Antibody Fv variants against a Bifidobacterium PH domain-containing protein

The target was a PH domain-containing protein from Bifidobacterium, or possibly one domain of it: MAKRPQPAPDAIYTCDRFRNHAFGEVRLYRNRLETDITTTYLHRYKKTDVYQVSDLQGVTIKKRNVTWKRSALRSFTLPFKKAEDAQEFYNAVNSL

The starting Fv, numbered sequentially along VH and along VL, was: VH: QVQLQESGPGLVKPSQTLSLTCSFSGFSLSNNAMGVGWIRQPSGKGLEWLAYIYGNDYARYNPSLKSRLTISKDTSKNQVSLKITSVTAADTAVYFCARNFFTSFAYWGQGTLVTVSS VL: DIQMTQSTSSLSASVGDRVTITCRASQRISNRVAWYQQKPGKAVKLLIYYASNLQSGVPSRFSGSGSGTDYTLTISSLQQEDFATYFCQQSNGLPYTFGQGTKLEIK

Backbone model:
Amino acid sequence: MAKRPQPAPDAIYTCDRFRNHAFGEVRLYRNRLETDITTTYLHRYKKTDVYQVSDLQGVTIKKRNVTWKRSALRSFTLPFKKAEDAQEFYNAVNSL
Amino acid sequence: QVQLQESGPGLVKPSQTLSLTCSFSGFSLSNNAMGVGWIRQPSGKGLEWLAYIYGNDYARYNPSLKSRLTISKDTSKNQVSLKITSVTAADTAVYFCARNFFTSFAYWGQGTLVTVSS
Amino acid sequence: DIQMTQSTSSLSASVGDRVTITCRASQRISNRVAWYQQKPGKAVKLLIYYASNLQSGVPSRFSGSGSGTDYTLTISSLQQEDFATYFCQQSNGLPYTFGQGTKLEIK
């Protein structure tokens, strides 16, 4: 049983190198972002969160962190392990 | 249409500093997601990545040349410059600039030959 | 550094042939592979990015595939204008590195 699926052929960016182990693979397509997340309960439950590209406006980068807001009170941060990966994600999102 | 053009000295003597300029159009480094990279190719040989810089001044260098390279940008002039200090015959190559596009270089200049010779 | 190896330095083929050029990375690179075409006297041209995505303006006879450490560029029906040298490039880690190139010669 494969633990890490191969990236989809039409993804324009993928990364699985994050400082937070709850994050698995992130896959960016021209129309959406998919993020694989392991829930904290028993670490057995995994889900894929999907963000439309329209939800990714106003994305910011600070060193190895890329952040965007879902609402006035909520932010999401991708805690990249490498600054290069963060910069390349930022470039890809802002080129959409 | 994206276009890039390299300019350089043609001939450089050993131990001198090689200065290269990339002039481009069709995009701007006022966009933090845009970047320009430098790649070189010695005659009959493969391609070697040297450095890149993005509009937010994020820059990286090939570690094999790290202390000899300086990349800089002039956003208002649509130019990116590369300097290579203490050149030797091993630095003789065609030098290309290219625009970064997602994890690759989509648009390249035609290249400029630099020869290091006494 | 991640090394990219193109085991074939030169390849001869005829117009109409199906041609496959391979590239092997020294470690897994998560599809962060681009393929380039270089013709004498011309600017380098991006063909394929992120292993399998066709760059705008590139003929559909070009395709990319692979995963892990092994990646391929395929030309489904070789044309006269496809005489060139082909390079793979990884962007999984810095420094970015290129394969040594495969020169495609048309009989």

All structures and outcomes below were predicted by computer, and none was tested in the laboratory.

The first mutant carried VH p.Ala33Thr in CDR-H1 and ranked worse than the starting design, which remained the parent sequence. Alanine had rested against target Asn91, whereas the mutant could not be placed reliably on the target. A branched side chain may have been too bulky here, though there were no dependable contacts to confirm it.

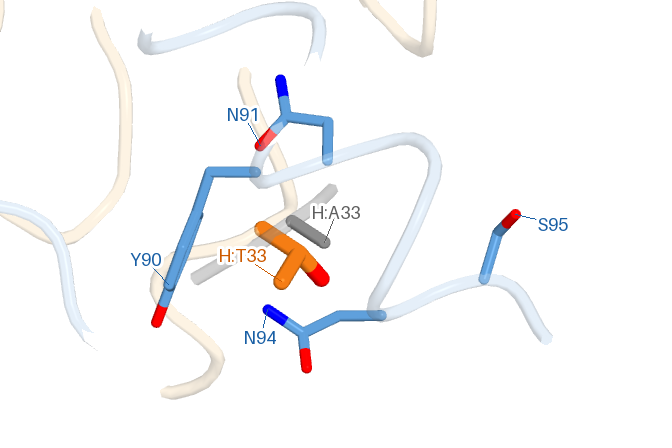
VH p.Ala33Thr is shown near target Tyr90, Asn91 and Asn94, with the old side chain gray, the new one orange and target residues blue. In every panel, a dashed line is a polar contact in that particular model; a bond that most other predictions lack is treated as absent in the text.

With VL p.Asn53Ser in CDR-L2 and VL p.Tyr96Phe in CDR-L3, the modelled interface deteriorated. Asn53 had hydrogen-bonded to the target backbone at Pro9 and Ala11, and Tyr96 to target Glu88. The mutant's position on the target was uncertain. Serine's shorter reach or phenylalanine's missing hydroxyl could each have been responsible.

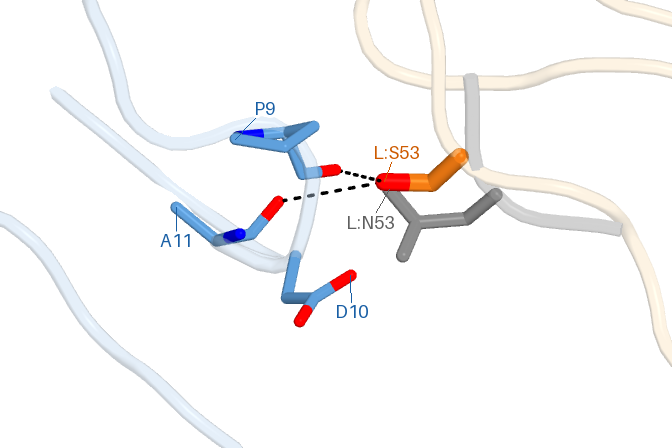
VL p.Asn53Ser is shown beside target Pro9, Asp10 and Ala11.

Combining VH p.Ala33Leu with VH p.Phe102Tyr in CDR-H3 gave a mutant that ranked worse. In the parent sequence, Ala33 met target Asn91, and Phe102 lay against target Ile12, Ala92 and Ser95. Both edits added bulk, so crowding was plausible, but no trustworthy arrangement emerged and neither edit could be singled out.

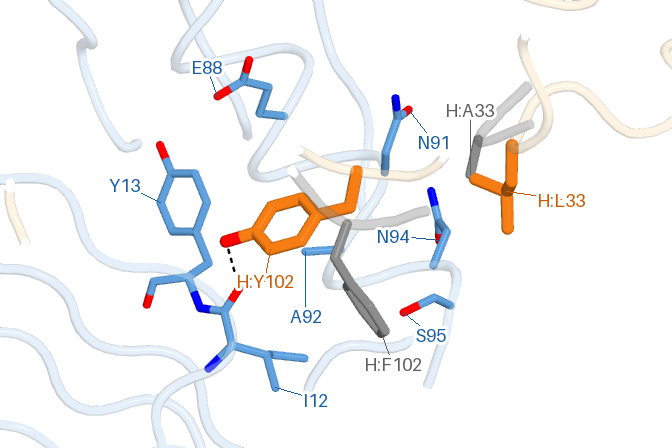
VH p.Ala33Leu and p.Phe102Tyr appear with target Ile12, Asn91, Ala92 and Ser95.

The framework edit VL p.Tyr49Met ranked worse. Tyrosine had only grazed target Ile12 and Arg30, yet with flexible methionine the complex was no longer modelled with confidence. Such faint contacts did little to explain the result.

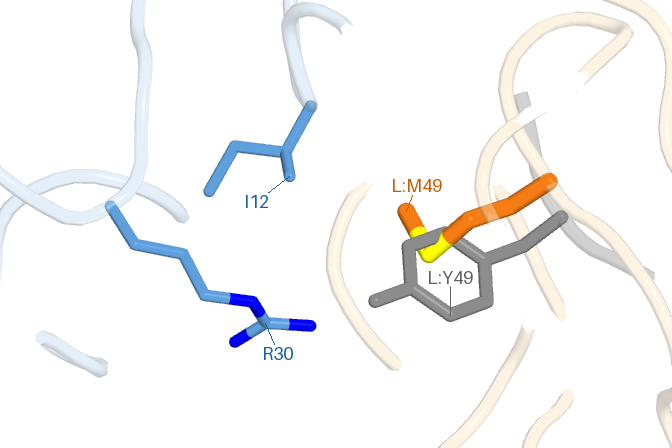
VL p.Tyr49Met is shown with target Ile12 and Arg30.

With VH p.Tyr58Phe in CDR-H2, the modelled interface improved greatly. Tyrosine had packed against Ala83 and Gln87 of the target helix and hydrogen-bonded to the backbone of Glu84. Phenylalanine gave up that bond and lay against Ala83, Glu84 and Gln87, while VH Arg60 gained a salt bridge to target Glu84. Removing the hydroxyl may have let the ring settle on the helix and the charges approach each other. This mutant became the parent sequence.

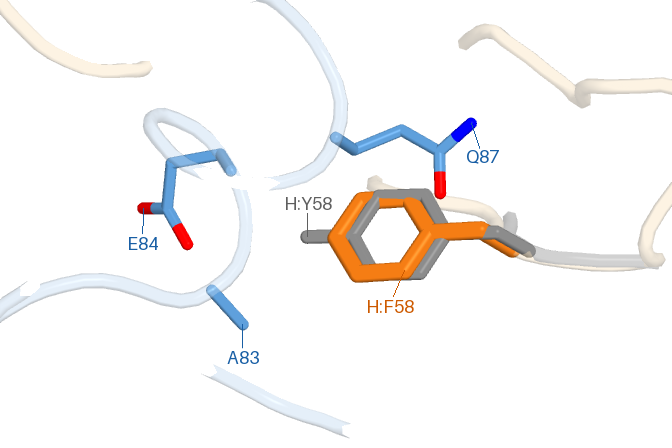
VH p.Tyr58Phe appears beside target Ala83, Glu84 and Gln87.

VH p.Asn100Val in CDR-H3 ranked better and was carried forward. Asparagine had made no consistent contact with the target, and valine only brushed target Asn91, while VL Arg32 lost a salt bridge to target Asp85. These contacts did not account for the gain. One possibility was that a branched, nonpolar side chain steadied the loop.

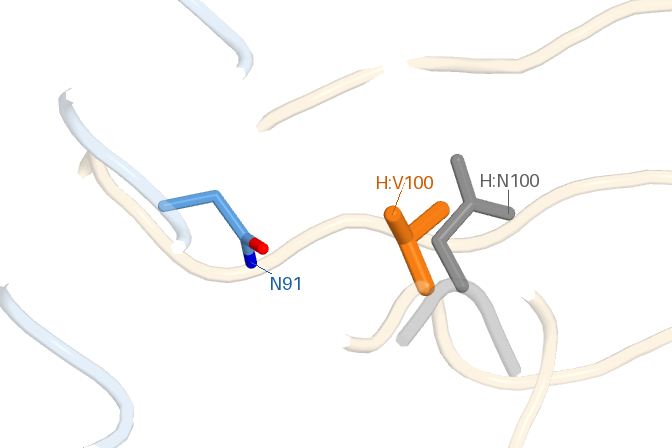
VH p.Asn100Val is shown near target Asn91.

VH p.Asn32Leu in CDR-H1 left the modelled interface about as good as before, and the parent sequence was kept. Asn32 had leaned on target Tyr90 and bonded through its own backbone to target Gln87. Leucine made only glancing contact with them, and the backbone of VH Phe102 lost its hydrogen bond to target Asn91. The ranking seemed insensitive to these losses.

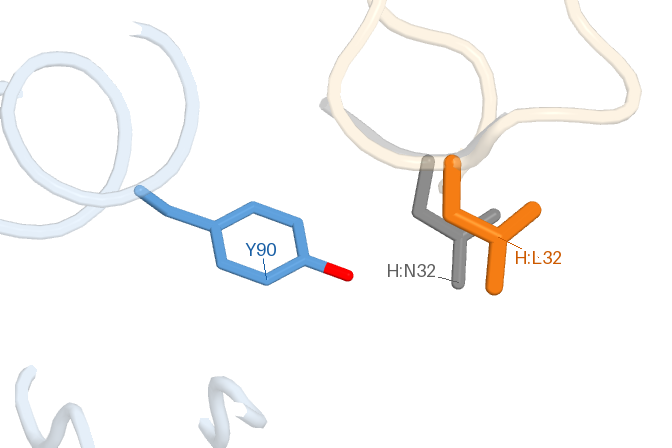
VH p.Asn32Leu appears next to target Tyr90.

The modelled interface deteriorated sharply with VH p.Tyr54Thr in CDR-H2. The tyrosine ring had covered target Gln87 and Asn91, which threonine scarcely reached. CDR-H1 changed too: VH Asn32 and Ala33 lost their backbone hydrogen bonds to target Gln87 and Asn91, respectively, and Ala33 packed against target Asn91 instead of Tyr90. The ring probably both filled space over the helix and supported the neighbouring loop.

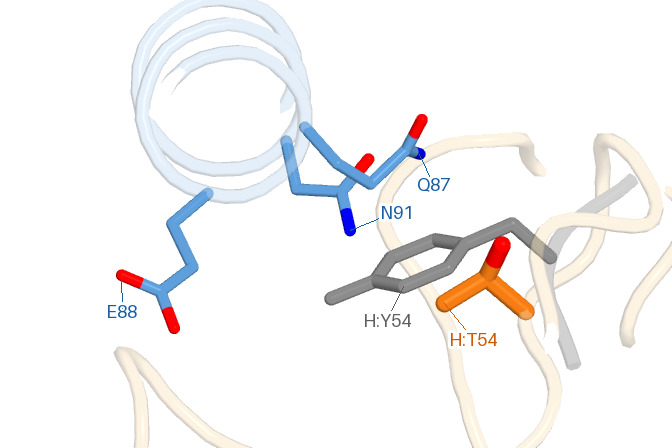
VH p.Tyr54Thr is shown with target Gln87, Glu88 and Asn91.

A mutant pairing VH p.Phe102Ile with VL p.Ser91Gly in CDR-L3 ranked better and became the parent sequence. Isoleucine kept the packing against target Ile12 and Ala92 and the backbone hydrogen bond to target Asn91, but exchanged target Ser95 and Leu96 for Tyr13. VL residue 91 only skimmed target Glu88 in either form, and VH Tyr54 lost its packing against target Asn91. Isoleucine may have fitted better between the target's strand and helix, although the gain could not be assigned to either edit alone.

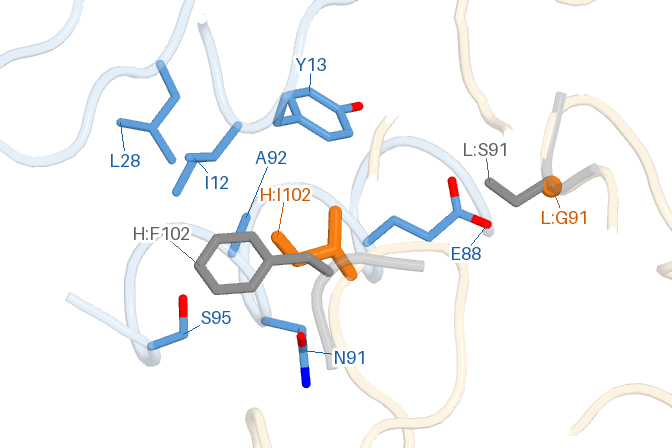
VH p.Phe102Ile and VL p.Ser91Gly appear with target Ile12, Tyr13, Glu88 and Ala92.

VH p.Ile102Leu ranked worse than this parent sequence. Leucine retained the backbone bond to target Asn91 and the contact with Ala92, but no longer packed against Ile12 and Tyr13 on the target strand. VH Asn31 also lost its hydrogen bond to target Asn94. Because leucine and isoleucine are isomers, the result suggested that the position of the branch mattered, beyond size and hydrophobicity.

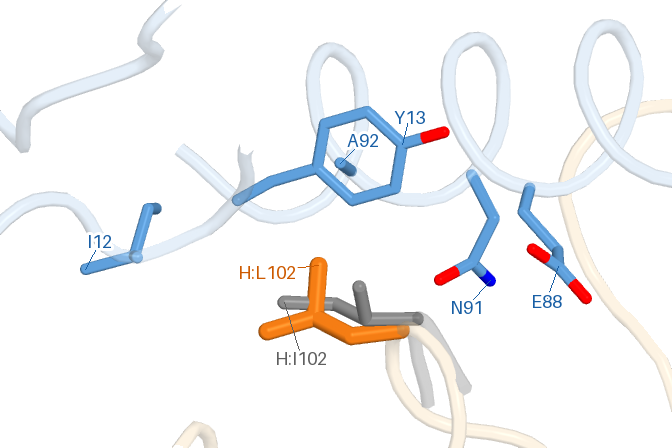
VH p.Ile102Leu is shown among target Ile12, Tyr13, Asn91 and Ala92.

When VH p.Ala33Ser accompanied VH p.Ile102Leu, the modelled interface deteriorated relative to the parent sequence. Serine behaved like alanine, lying against target Tyr90 and Asn94 and bonding through its backbone to Asn91. Leucine again let go of target Ile12 and Tyr13, and the bond from VH Asn31 to target Asn94 again disappeared. As leucine alone had done the same, it was the likely cause, and serine offered no rescue.

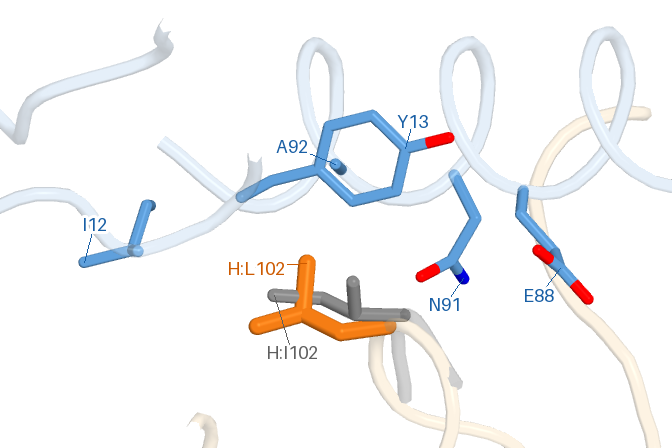
VH p.Ile102Leu appears with target Ile12, Tyr13, Glu88, Asn91 and Ala92.

Together, VH p.Tyr54Phe and the CDR-H3 edit VH p.Phe101His ranked about level with the parent sequence and were not kept. Phe54 preserved tyrosine's packing against target Gln87 and added Asn91. Phe101 had rested on target Ser95, whereas histidine only brushed Ser95 and Asn91. VH Tyr52 gained a hydrogen bond to target Glu88. The hydroxyl at VH position 54 looked dispensable, though opposing effects of the two edits could have cancelled.

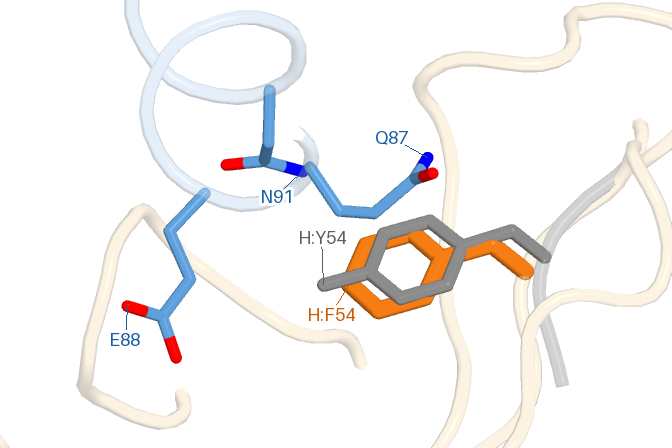
VH p.Tyr54Phe is shown beside target Gln87, Glu88 and Asn91.

VH p.Asn32Met made no appreciable difference to the ranking, so the parent sequence stood. Asparagine's backbone bond to target Gln87 and its packing against Tyr90 gave way to faint contacts. Meanwhile, VH Tyr54 gained packing against target Asn91, and VH Arg60 against target Glu84. Like leucine earlier, methionine suggested that this position tolerated some variety.

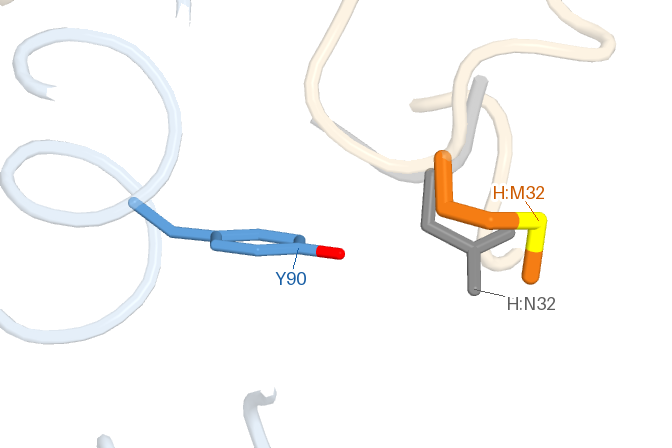
VH p.Asn32Met is shown near target Tyr90.

With VL p.Tyr50Asn in CDR-L2, the ranking held roughly steady, and the edit was not retained. Tyrosine had stretched along target Ile12, Tyr13 and Thr14, hydrogen-bonding to both the side chain and backbone of Thr14. Asparagine kept only the packing against Ile12 and bonded to the backbone of target Ala11. That new bond may have partly offset the loss of the ring.

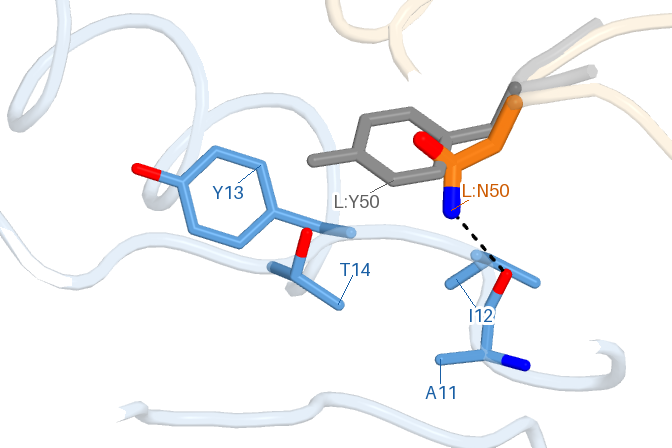
VL p.Tyr50Asn appears alongside target Ala11, Ile12, Tyr13 and Thr14.

VH p.Ile102Trp ranked far worse than the parent sequence. Tryptophan still met target Ile12 and Ala92 and kept the backbone bond to Asn91, but lost the packing against Tyr13. VH Tyr54 gained packing against target Asn91, while VL Asn53 lost its hydrogen bond to target Arg30. The large indole probably fitted poorly between strand and helix and disturbed the nearby VL contacts.

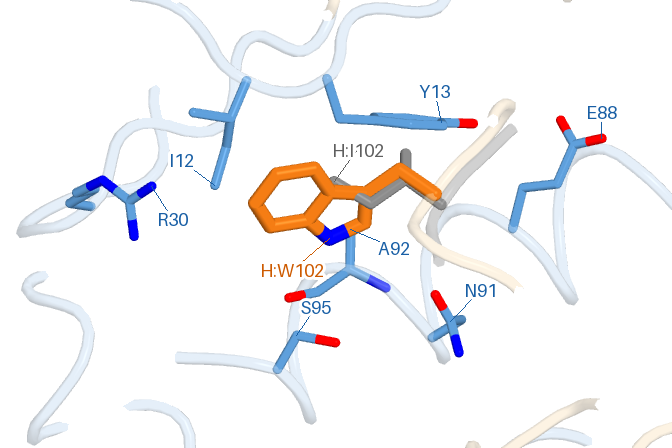
VH p.Ile102Trp is shown with target Ile12, Tyr13, Arg30, Asn91 and Ala92.

The best design overall carried VH p.Tyr58Phe, VH p.Asn100Val, VH p.Phe102Ile and VL p.Ser91Gly. It ranked far better than the start, and its interface was predicted with confidence.

Its sequence was: VH: QVQLQESGPGLVKPSQTLSLTCSFSGFSLSNNAMGVGWIRQPSGKGLEWLAYIYGNDFARYNPSLKSRLTISKDTSKNQVSLKITSVTAADTAVYFCARVFITSFAYWGQGTLVTVSS VL: DIQMTQSTSSLSASVGDRVTITCRASQRISNRVAWYQQKPGKAVKLLIYYASNLQSGVPSRFSGSGSGTDYTLTISSLQQEDFATYFCQQGNGLPYTFGQGTKLEIK

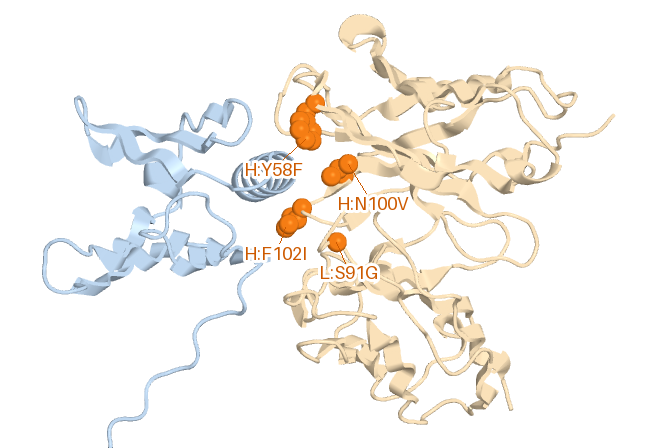
The whole final complex is shown with the target pale blue, the binder pale orange and the side chains that differ from the start as orange spheres.

Along the target helix, the predictions favored aromatic side chains: phenylalanine at VH 58 over target Ala83, Glu84 and Gln87, and a ring at VH 54 over Gln87. Between helix and strand, they favored isoleucine at VH 102, reaching target Ile12, Tyr13 and Ala92, though it was only tested alongside VL Gly91. Valine was preferred to asparagine at VH 100, and nothing tried improved on the small alanine at VH 33.

Polar contacts surrounded this core in the best model. VH Arg60 paired with target Glu84, VL Arg32 was again paired with target Asp85, VL Tyr96 bonded to target Glu88, and VL Tyr49 and Asn53 bonded to target Arg30. VH 32 and VL 50 tolerated the replacements tried. The predictions disfavored leucine and especially tryptophan at VH 102, threonine at VH 33 or 54, methionine at VL 49, and the combinations of VL Ser53 with Phe96 and VH Leu33 with Tyr102.